# Tuning a nanobody against a bacterial DUF4160 protein

The target is a bacterial DUF4160 domain-containing protein, or possibly one domain of it: MSPTIFRERGYRFFFFSREESRSHVHVYCGSGEAKFWLEPEIELAKNYHLSRTQLKEIEGIIEAHYHELKSAWQRHFGS

The starting binder is a nanobody of 118 residues: QVQLQESGGGLVQPGGSLRLSCIASGRISDIIVLGWFRQVPGKERTFVSGISLRYDTIYYVNSVKGRFTISRDRAKNTVYLQMNSLKPEDTAVYYCAATLYQKMKTYWGQGTQVTVSS

The site combines a glutamate-rich helical stretch of the target, from Lys56 to Lys70, with a loop from Leu38 to Ile42. The nanobody initially meets the helical part with CDR1, CDR2 and some framework residues, while CDR3 reaches the loop. Numbering is sequential along each chain and follows no antibody scheme.

All structures here are computed, and every verdict on binding is a prediction drawn from them, not a measurement. Each mutant is built on, and compared with, the best design so far, called the working design.

## 1. Position 106

Changing threonine 106 to glutamate, in CDR3, makes the modelled interaction stronger. The threonine has no lasting contact with the target. Glutamate rests against the target's His67 and hydrogen bonds to both its side chain and its backbone, probably helped by its greater length. The binder's Met104 also picks up the target's Glu41. Glu106 joins the working design.

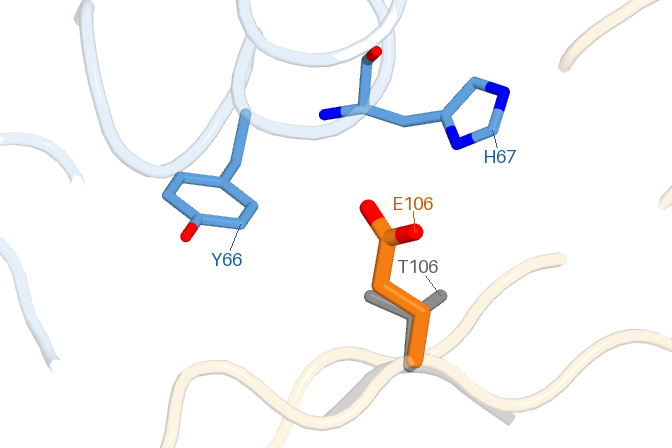
Threonine 106 to glutamate beside Tyr66 and His67, with the old side chain gray, the new one orange and target residues blue. Throughout, dashed lines are the polar contacts of just the one model drawn; the text goes by what most predictions agree on, which may be fewer bonds.

## 2. Position 101

With tyrosine 101 to phenylalanine, also in CDR3, the mutant scores level with the working design. Tyrosine only grazes the target's Glu41, and phenylalanine settles against it. The hydroxyl seems to contribute little in this pose, and Tyr101 stays.

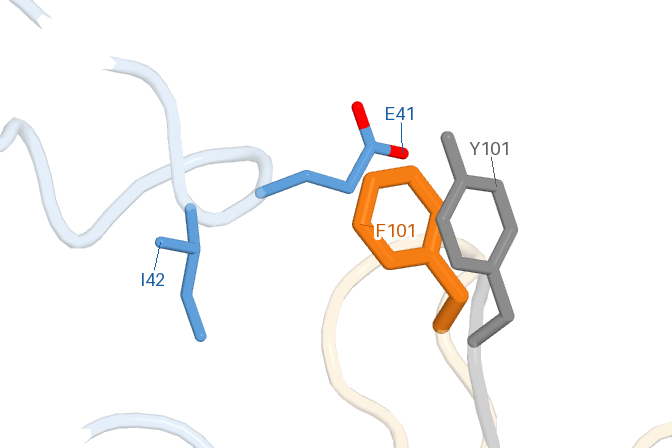
Tyrosine 101 to phenylalanine, with the target's Glu41 and Ile42.

## 3. Position 54

Mutating arginine 54 to leucine in CDR2 makes the modelled interaction much weaker. The arginine forms a salt bridge with the target's Glu63, and the mutant has no reliable pose. Leucine cannot pair with a carboxylate, so the lost charge is a likely cause.

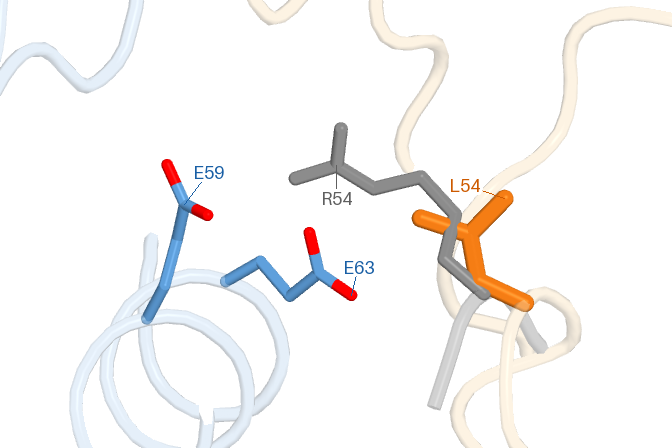
Arginine 54 to leucine, laid onto the earlier pose near the target's Glu59 and Glu63.

## 4. Positions 54 and 55

Two CDR2 mutations, arginine 54 to tyrosine and tyrosine 55 to arginine, together score far below the working design. No convincing complex emerges. The swap removes the Arg54 salt bridge along with the Tyr55 ring, which lies across the target's Lys56, Glu59, Gly60 and Glu63 and hydrogen bonds to Glu59. Keeping the same two side chains in reverse order does not preserve the fit.

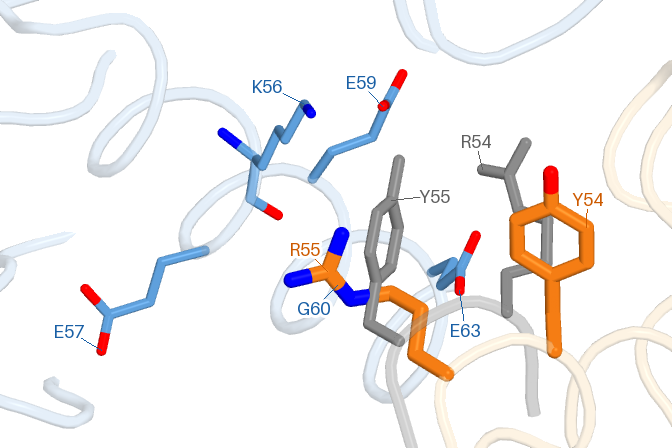
Arginine 54 to tyrosine and tyrosine 55 to arginine, laid onto the earlier pose by the target's Lys56, Glu59, Gly60 and Glu63.

## 5. Positions 33 and 59

When valine 33 to proline in CDR1 is paired with tyrosine 59 to histidine in CDR2, the modelled interaction gets weaker. The nanobody shifts, and position 33 trades the target's Glu63 and Ala64 for Tyr66. Tyr59 covers the target's Glu8, Arg9, Gly60, Ile61 and Ala64, whereas the smaller histidine keeps only Ala64 and adds a hydrogen bond to His65.

The binder's Thr57 moves onto the helix, but its Glu44 loses a salt bridge to the target's Arg75, and its Ile58 a backbone hydrogen bond to Arg9. Either mutation could be responsible, and neither is kept.

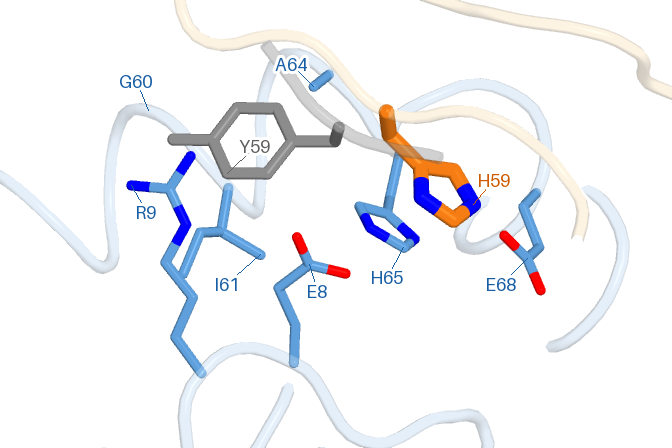
Tyrosine 59 to histidine, among target residues including Arg9, Ala64 and His65.

## 6. Position 104

The mutant carrying methionine 104 to tryptophan, in CDR3, scores far below the working design. Methionine nestles against the target's Glu41, Ile42 and Tyr66, while tryptophan yields no dependable pose. Its rigid double ring may be too bulky for this space between loop and helix.

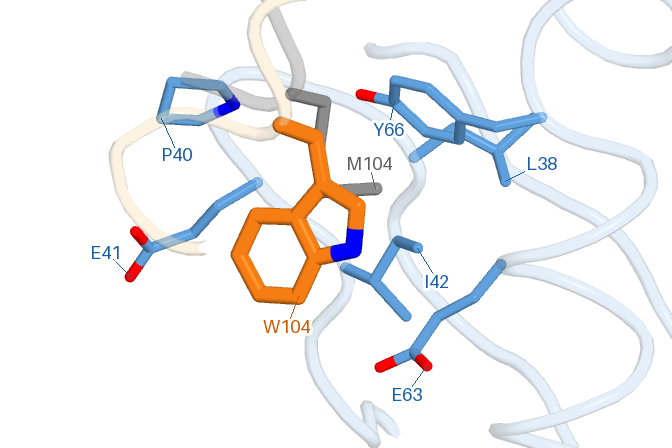
Methionine 104 to tryptophan, with the target's Glu41, Ile42 and Tyr66.

## 7. Position 54

On its own, arginine 54 to tyrosine leaves the modelled interaction much weaker. The salt bridge to the target's Glu63 is gone and the placement becomes uncertain, so this mutation alone could account for mutant 4. With both leucine and tyrosine faring badly, the position appears to need its positive charge.

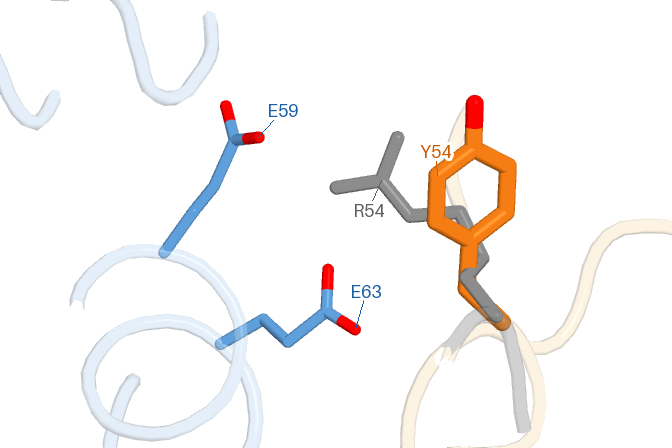
Arginine 54 to tyrosine, laid onto the earlier pose beside the target's Glu59 and Glu63.

## 8. Positions 103 and 104

Combining lysine 103 to asparagine with methionine 104 to leucine in CDR3 gives a much weaker modelled interaction. Lys103 has a backbone hydrogen bond with the target's Glu41, but asparagine merely brushes Pro40. Leucine holds on to Ile42 and Tyr66 and lets go of Glu41. Over in CDR2, Ser52 loses its hydrogen bond to the target's Glu63, and Tyr55 its contact with Lys56. The loosening is widespread and cannot be assigned to one mutation.

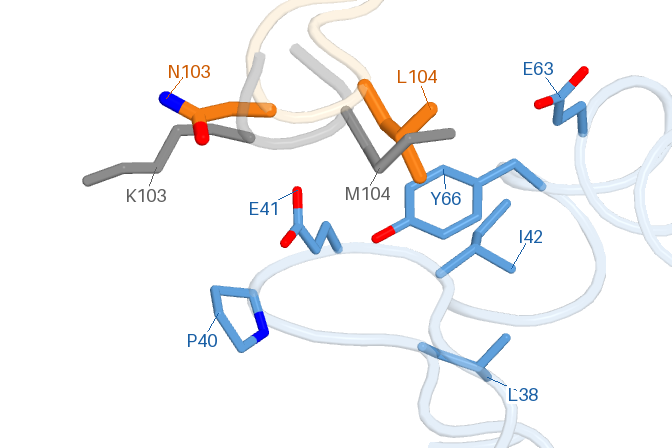
Lysine 103 to asparagine and methionine 104 to leucine, around the target's Pro40, Glu41, Ile42 and Tyr66.

## 9. Positions 59 and 106

Tyrosine 59 to glutamine plus glutamate 106 to tyrosine scores far below the working design. The pair removes the broad CDR2 ring contact around the target's Gly60, Ile61 and Ala64, as well as the CDR3 carboxylate that bonds to His67. With no trustworthy pose, the two losses cannot be weighed separately.

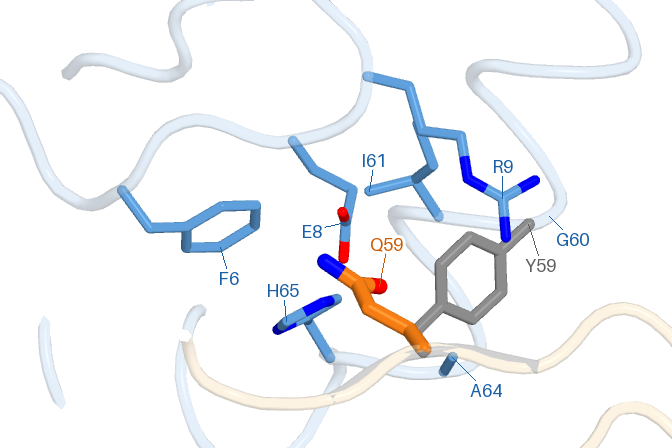
Tyrosine 59 to glutamine, laid onto the earlier pose near the target's Arg9, Gly60, Ile61 and Ala64.

## 10. Positions 32 and 54

The modelled interaction becomes far weaker with isoleucine 32 to valine in CDR1 and arginine 54 to leucine in CDR2. Both original residues touch the target's Glu63, one by packing and one through a salt bridge, and the mutant finds no credible pose. Leu54 does this much by itself in mutant 3, so we learn little about the valine.

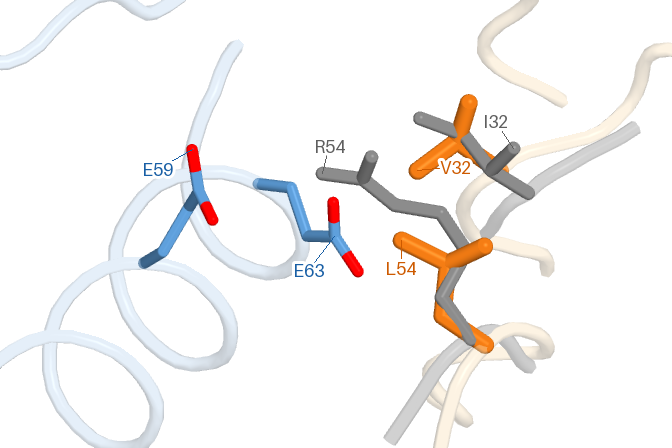
Isoleucine 32 to valine and arginine 54 to leucine, laid onto the earlier pose by the target's Glu59 and Glu63.

## 11. Positions 33 and 104

Valine 33 to leucine with methionine 104 to glycine also scores far below the working design. Leucine adds bulk where valine meets the target's Glu63 and Ala64, and glycine removes the side chain lying on Glu41, Ile42 and Tyr66. Crowding, an empty space or both might explain why the complex cannot be placed reliably.

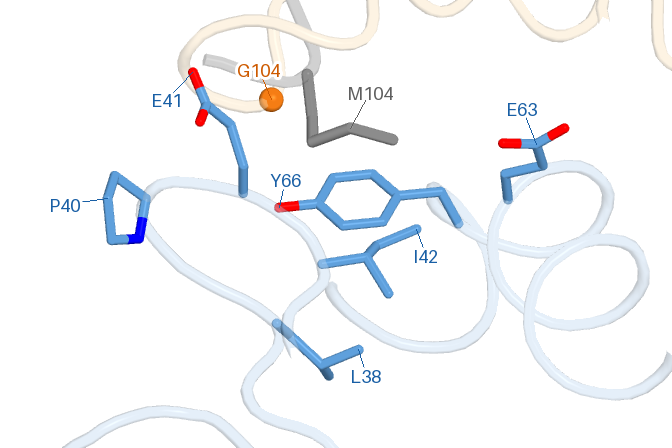
Methionine 104 to glycine, laid onto the earlier pose with the target's Glu41, Ile42 and Tyr66.

## 12. Positions 32 and 104

With isoleucine 32 to methionine and methionine 104 to leucine, the modelled interaction gets stronger. Ile32 touches only the target's Glu63, while the longer methionine also reaches Ile42 and Tyr66. Leu104 keeps the contacts with Glu41, Ile42 and Tyr66 and adds Pro40. The two hydrophobic side chains plausibly share one patch between loop and helix.

Elsewhere, the binder's Thr57 settles on the target's Gly60, Ile61 and Ala64, while its Val33, Phe47 and Glu44 lose Ala64, His65 and Arg75, respectively. Leu104 also appears in mutant 8, so its setting seems to matter, and the credit belongs to the pair. Both mutations enter the working design.

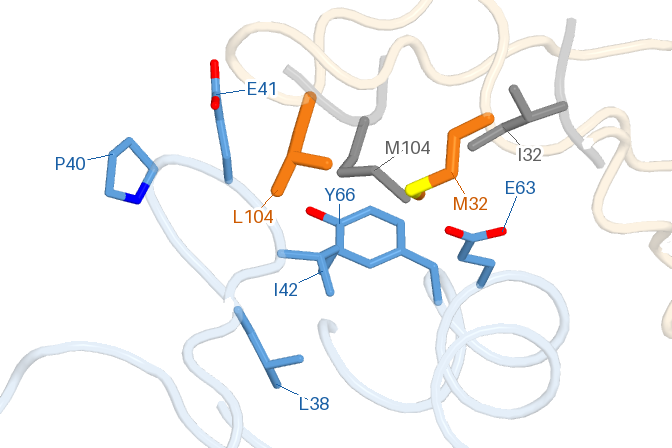
Isoleucine 32 to methionine and methionine 104 to leucine, with the target's Pro40, Ile42, Glu63 and Tyr66.

## 13. Position 102

Switching glutamine 102 to arginine in CDR3 leaves the modelled interaction essentially unchanged. Both side chains only skim the target's Glu41, and no salt bridge forms. Simply putting a positive charge near an acid appears insufficient, so Gln102 remains.

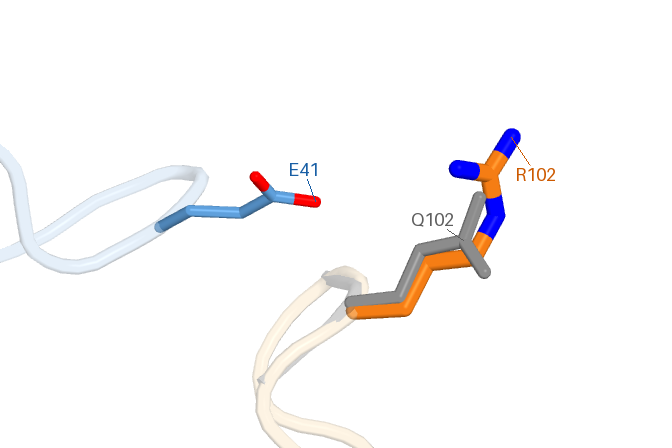
Glutamine 102 to arginine, next to the target's Glu41.

## 14. Positions 59 and 99

Tyrosine 59 to phenylalanine in CDR2, together with threonine 99 to phenylalanine in CDR3, makes the modelled interaction much weaker. In the current working design, Tyr59 lies on the target's Ala64, His65 and Glu68 and hydrogen bonds to Glu68. Thr99 touches Tyr66 and hydrogen bonds to His67. The phenylalanines keep the packing but lose both bonds, which suggests that at least one hydroxyl matters, though extra bulk at 99 could also contribute.

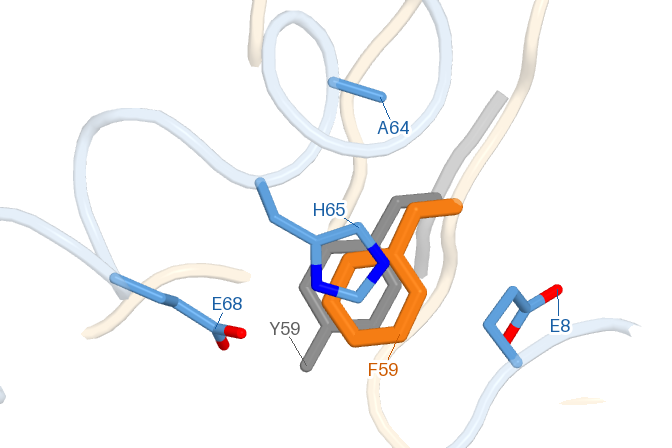
Tyrosine 59 to phenylalanine, with the target's Ala64, His65 and Glu68.

## 15. Position 55

The single CDR2 mutation tyrosine 55 to glutamine scores far below the working design. Tyrosine spans the target's Lys56, Glu59, Gly60 and Glu63, hydrogen bonding to Glu59, and without it the pose is unresolved. Glutamine can form hydrogen bonds too, so what it probably lacks is the reach and flat face of the ring over the exposed helix at Gly60.

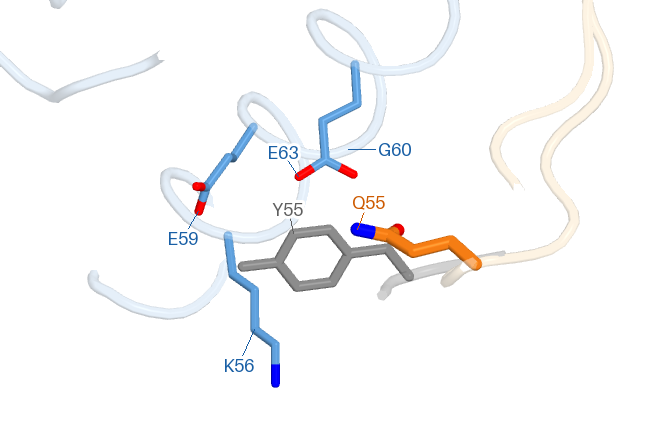
Tyrosine 55 to glutamine, laid onto the earlier pose against the target's Lys56, Glu59, Gly60 and Glu63.

## 16. Position 101

Mutating tyrosine 101 to arginine strengthens the modelled interaction. By now Tyr101 rests on the target's Glu63 and hydrogen bonds to it, and arginine replaces this with a salt bridge. The binder's Arg54 gives up Glu63 but pairs with Glu59, so each glutamate has its own partner, a likely source of the gain. The binder's Lys103 also moves its backbone hydrogen bond from Glu41 to Pro40, and its Phe47 meets His67. Arg101 is carried forward.

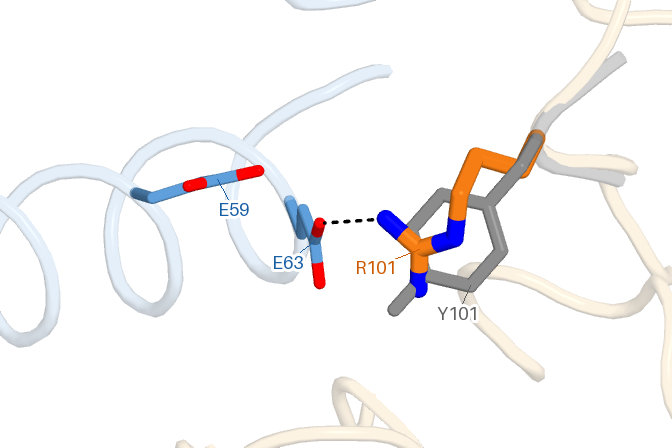
Tyrosine 101 to arginine, with the target's Glu59 and Glu63.

## 17. Position 104

With leucine 104 to arginine, the modelled interaction gets weaker. Leucine sits against the target's Pro40, Glu41 and Tyr66. Arginine loses Pro40 but adds a salt bridge to Glu39 and hydrogen bonds to Tyr66 and the Leu38 backbone. These contacts do not explain the decline, although partly burying a charge may cost more than the new bonds return. Leu104 stays.

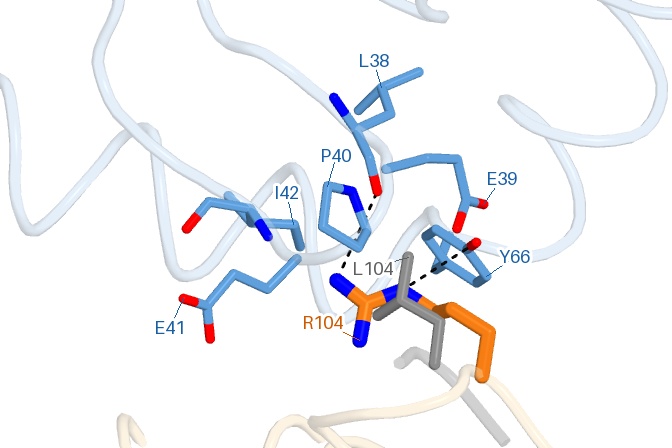
Leucine 104 to arginine, among the target's Leu38, Glu39, Pro40 and Tyr66.

## What the target wants

The best design overall is mutant 16, carrying Met32, Arg101, Leu104 and Glu106. It scores far above the starting nanobody, with a confidently predicted interface.

Its sequence is: QVQLQESGGGLVQPGGSLRLSCIASGRISDIMVLGWFRQVPGKERTFVSGISLRYDTIYYVNSVKGRFTISRDRAKNTVYLQMNSLKPEDTAVYYCAATLRQKLKEYWGQGTQVTVSS

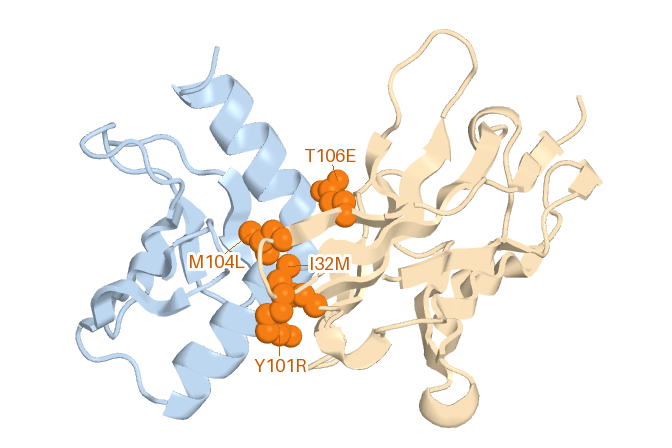
The final complex, with the target pale blue, the binder pale orange and the side chains that differ from the start as orange spheres.

The predictions favor positive charges placed to pair directly with the acidic helix: the binder's Arg54 with the target's Glu59, and Arg101 with Glu63. Beside them, they favor tyrosine at binder position 55, lying over Gly60 and bonding to Glu59. Between loop and helix, they prefer medium-sized hydrophobic side chains, with the binder's Met32 and Leu104 flanking the target's Tyr66.

Further along the helix, polar partners are favored. The binder's Tyr59 and Thr99 bond to the target's Glu68 and His67, though neither was changed alone. Glutamate suits binder position 106, where it first engages His67 and finally forms a salt bridge with Lys70.

The predictions argue against uncharged replacements at binder position 54, losing the ring at 55, tryptophan or arginine at 104, and removing the hydroxyls at 59 and 99 together. Extra charge at 102, where it finds no firm partner, brings no predicted benefit.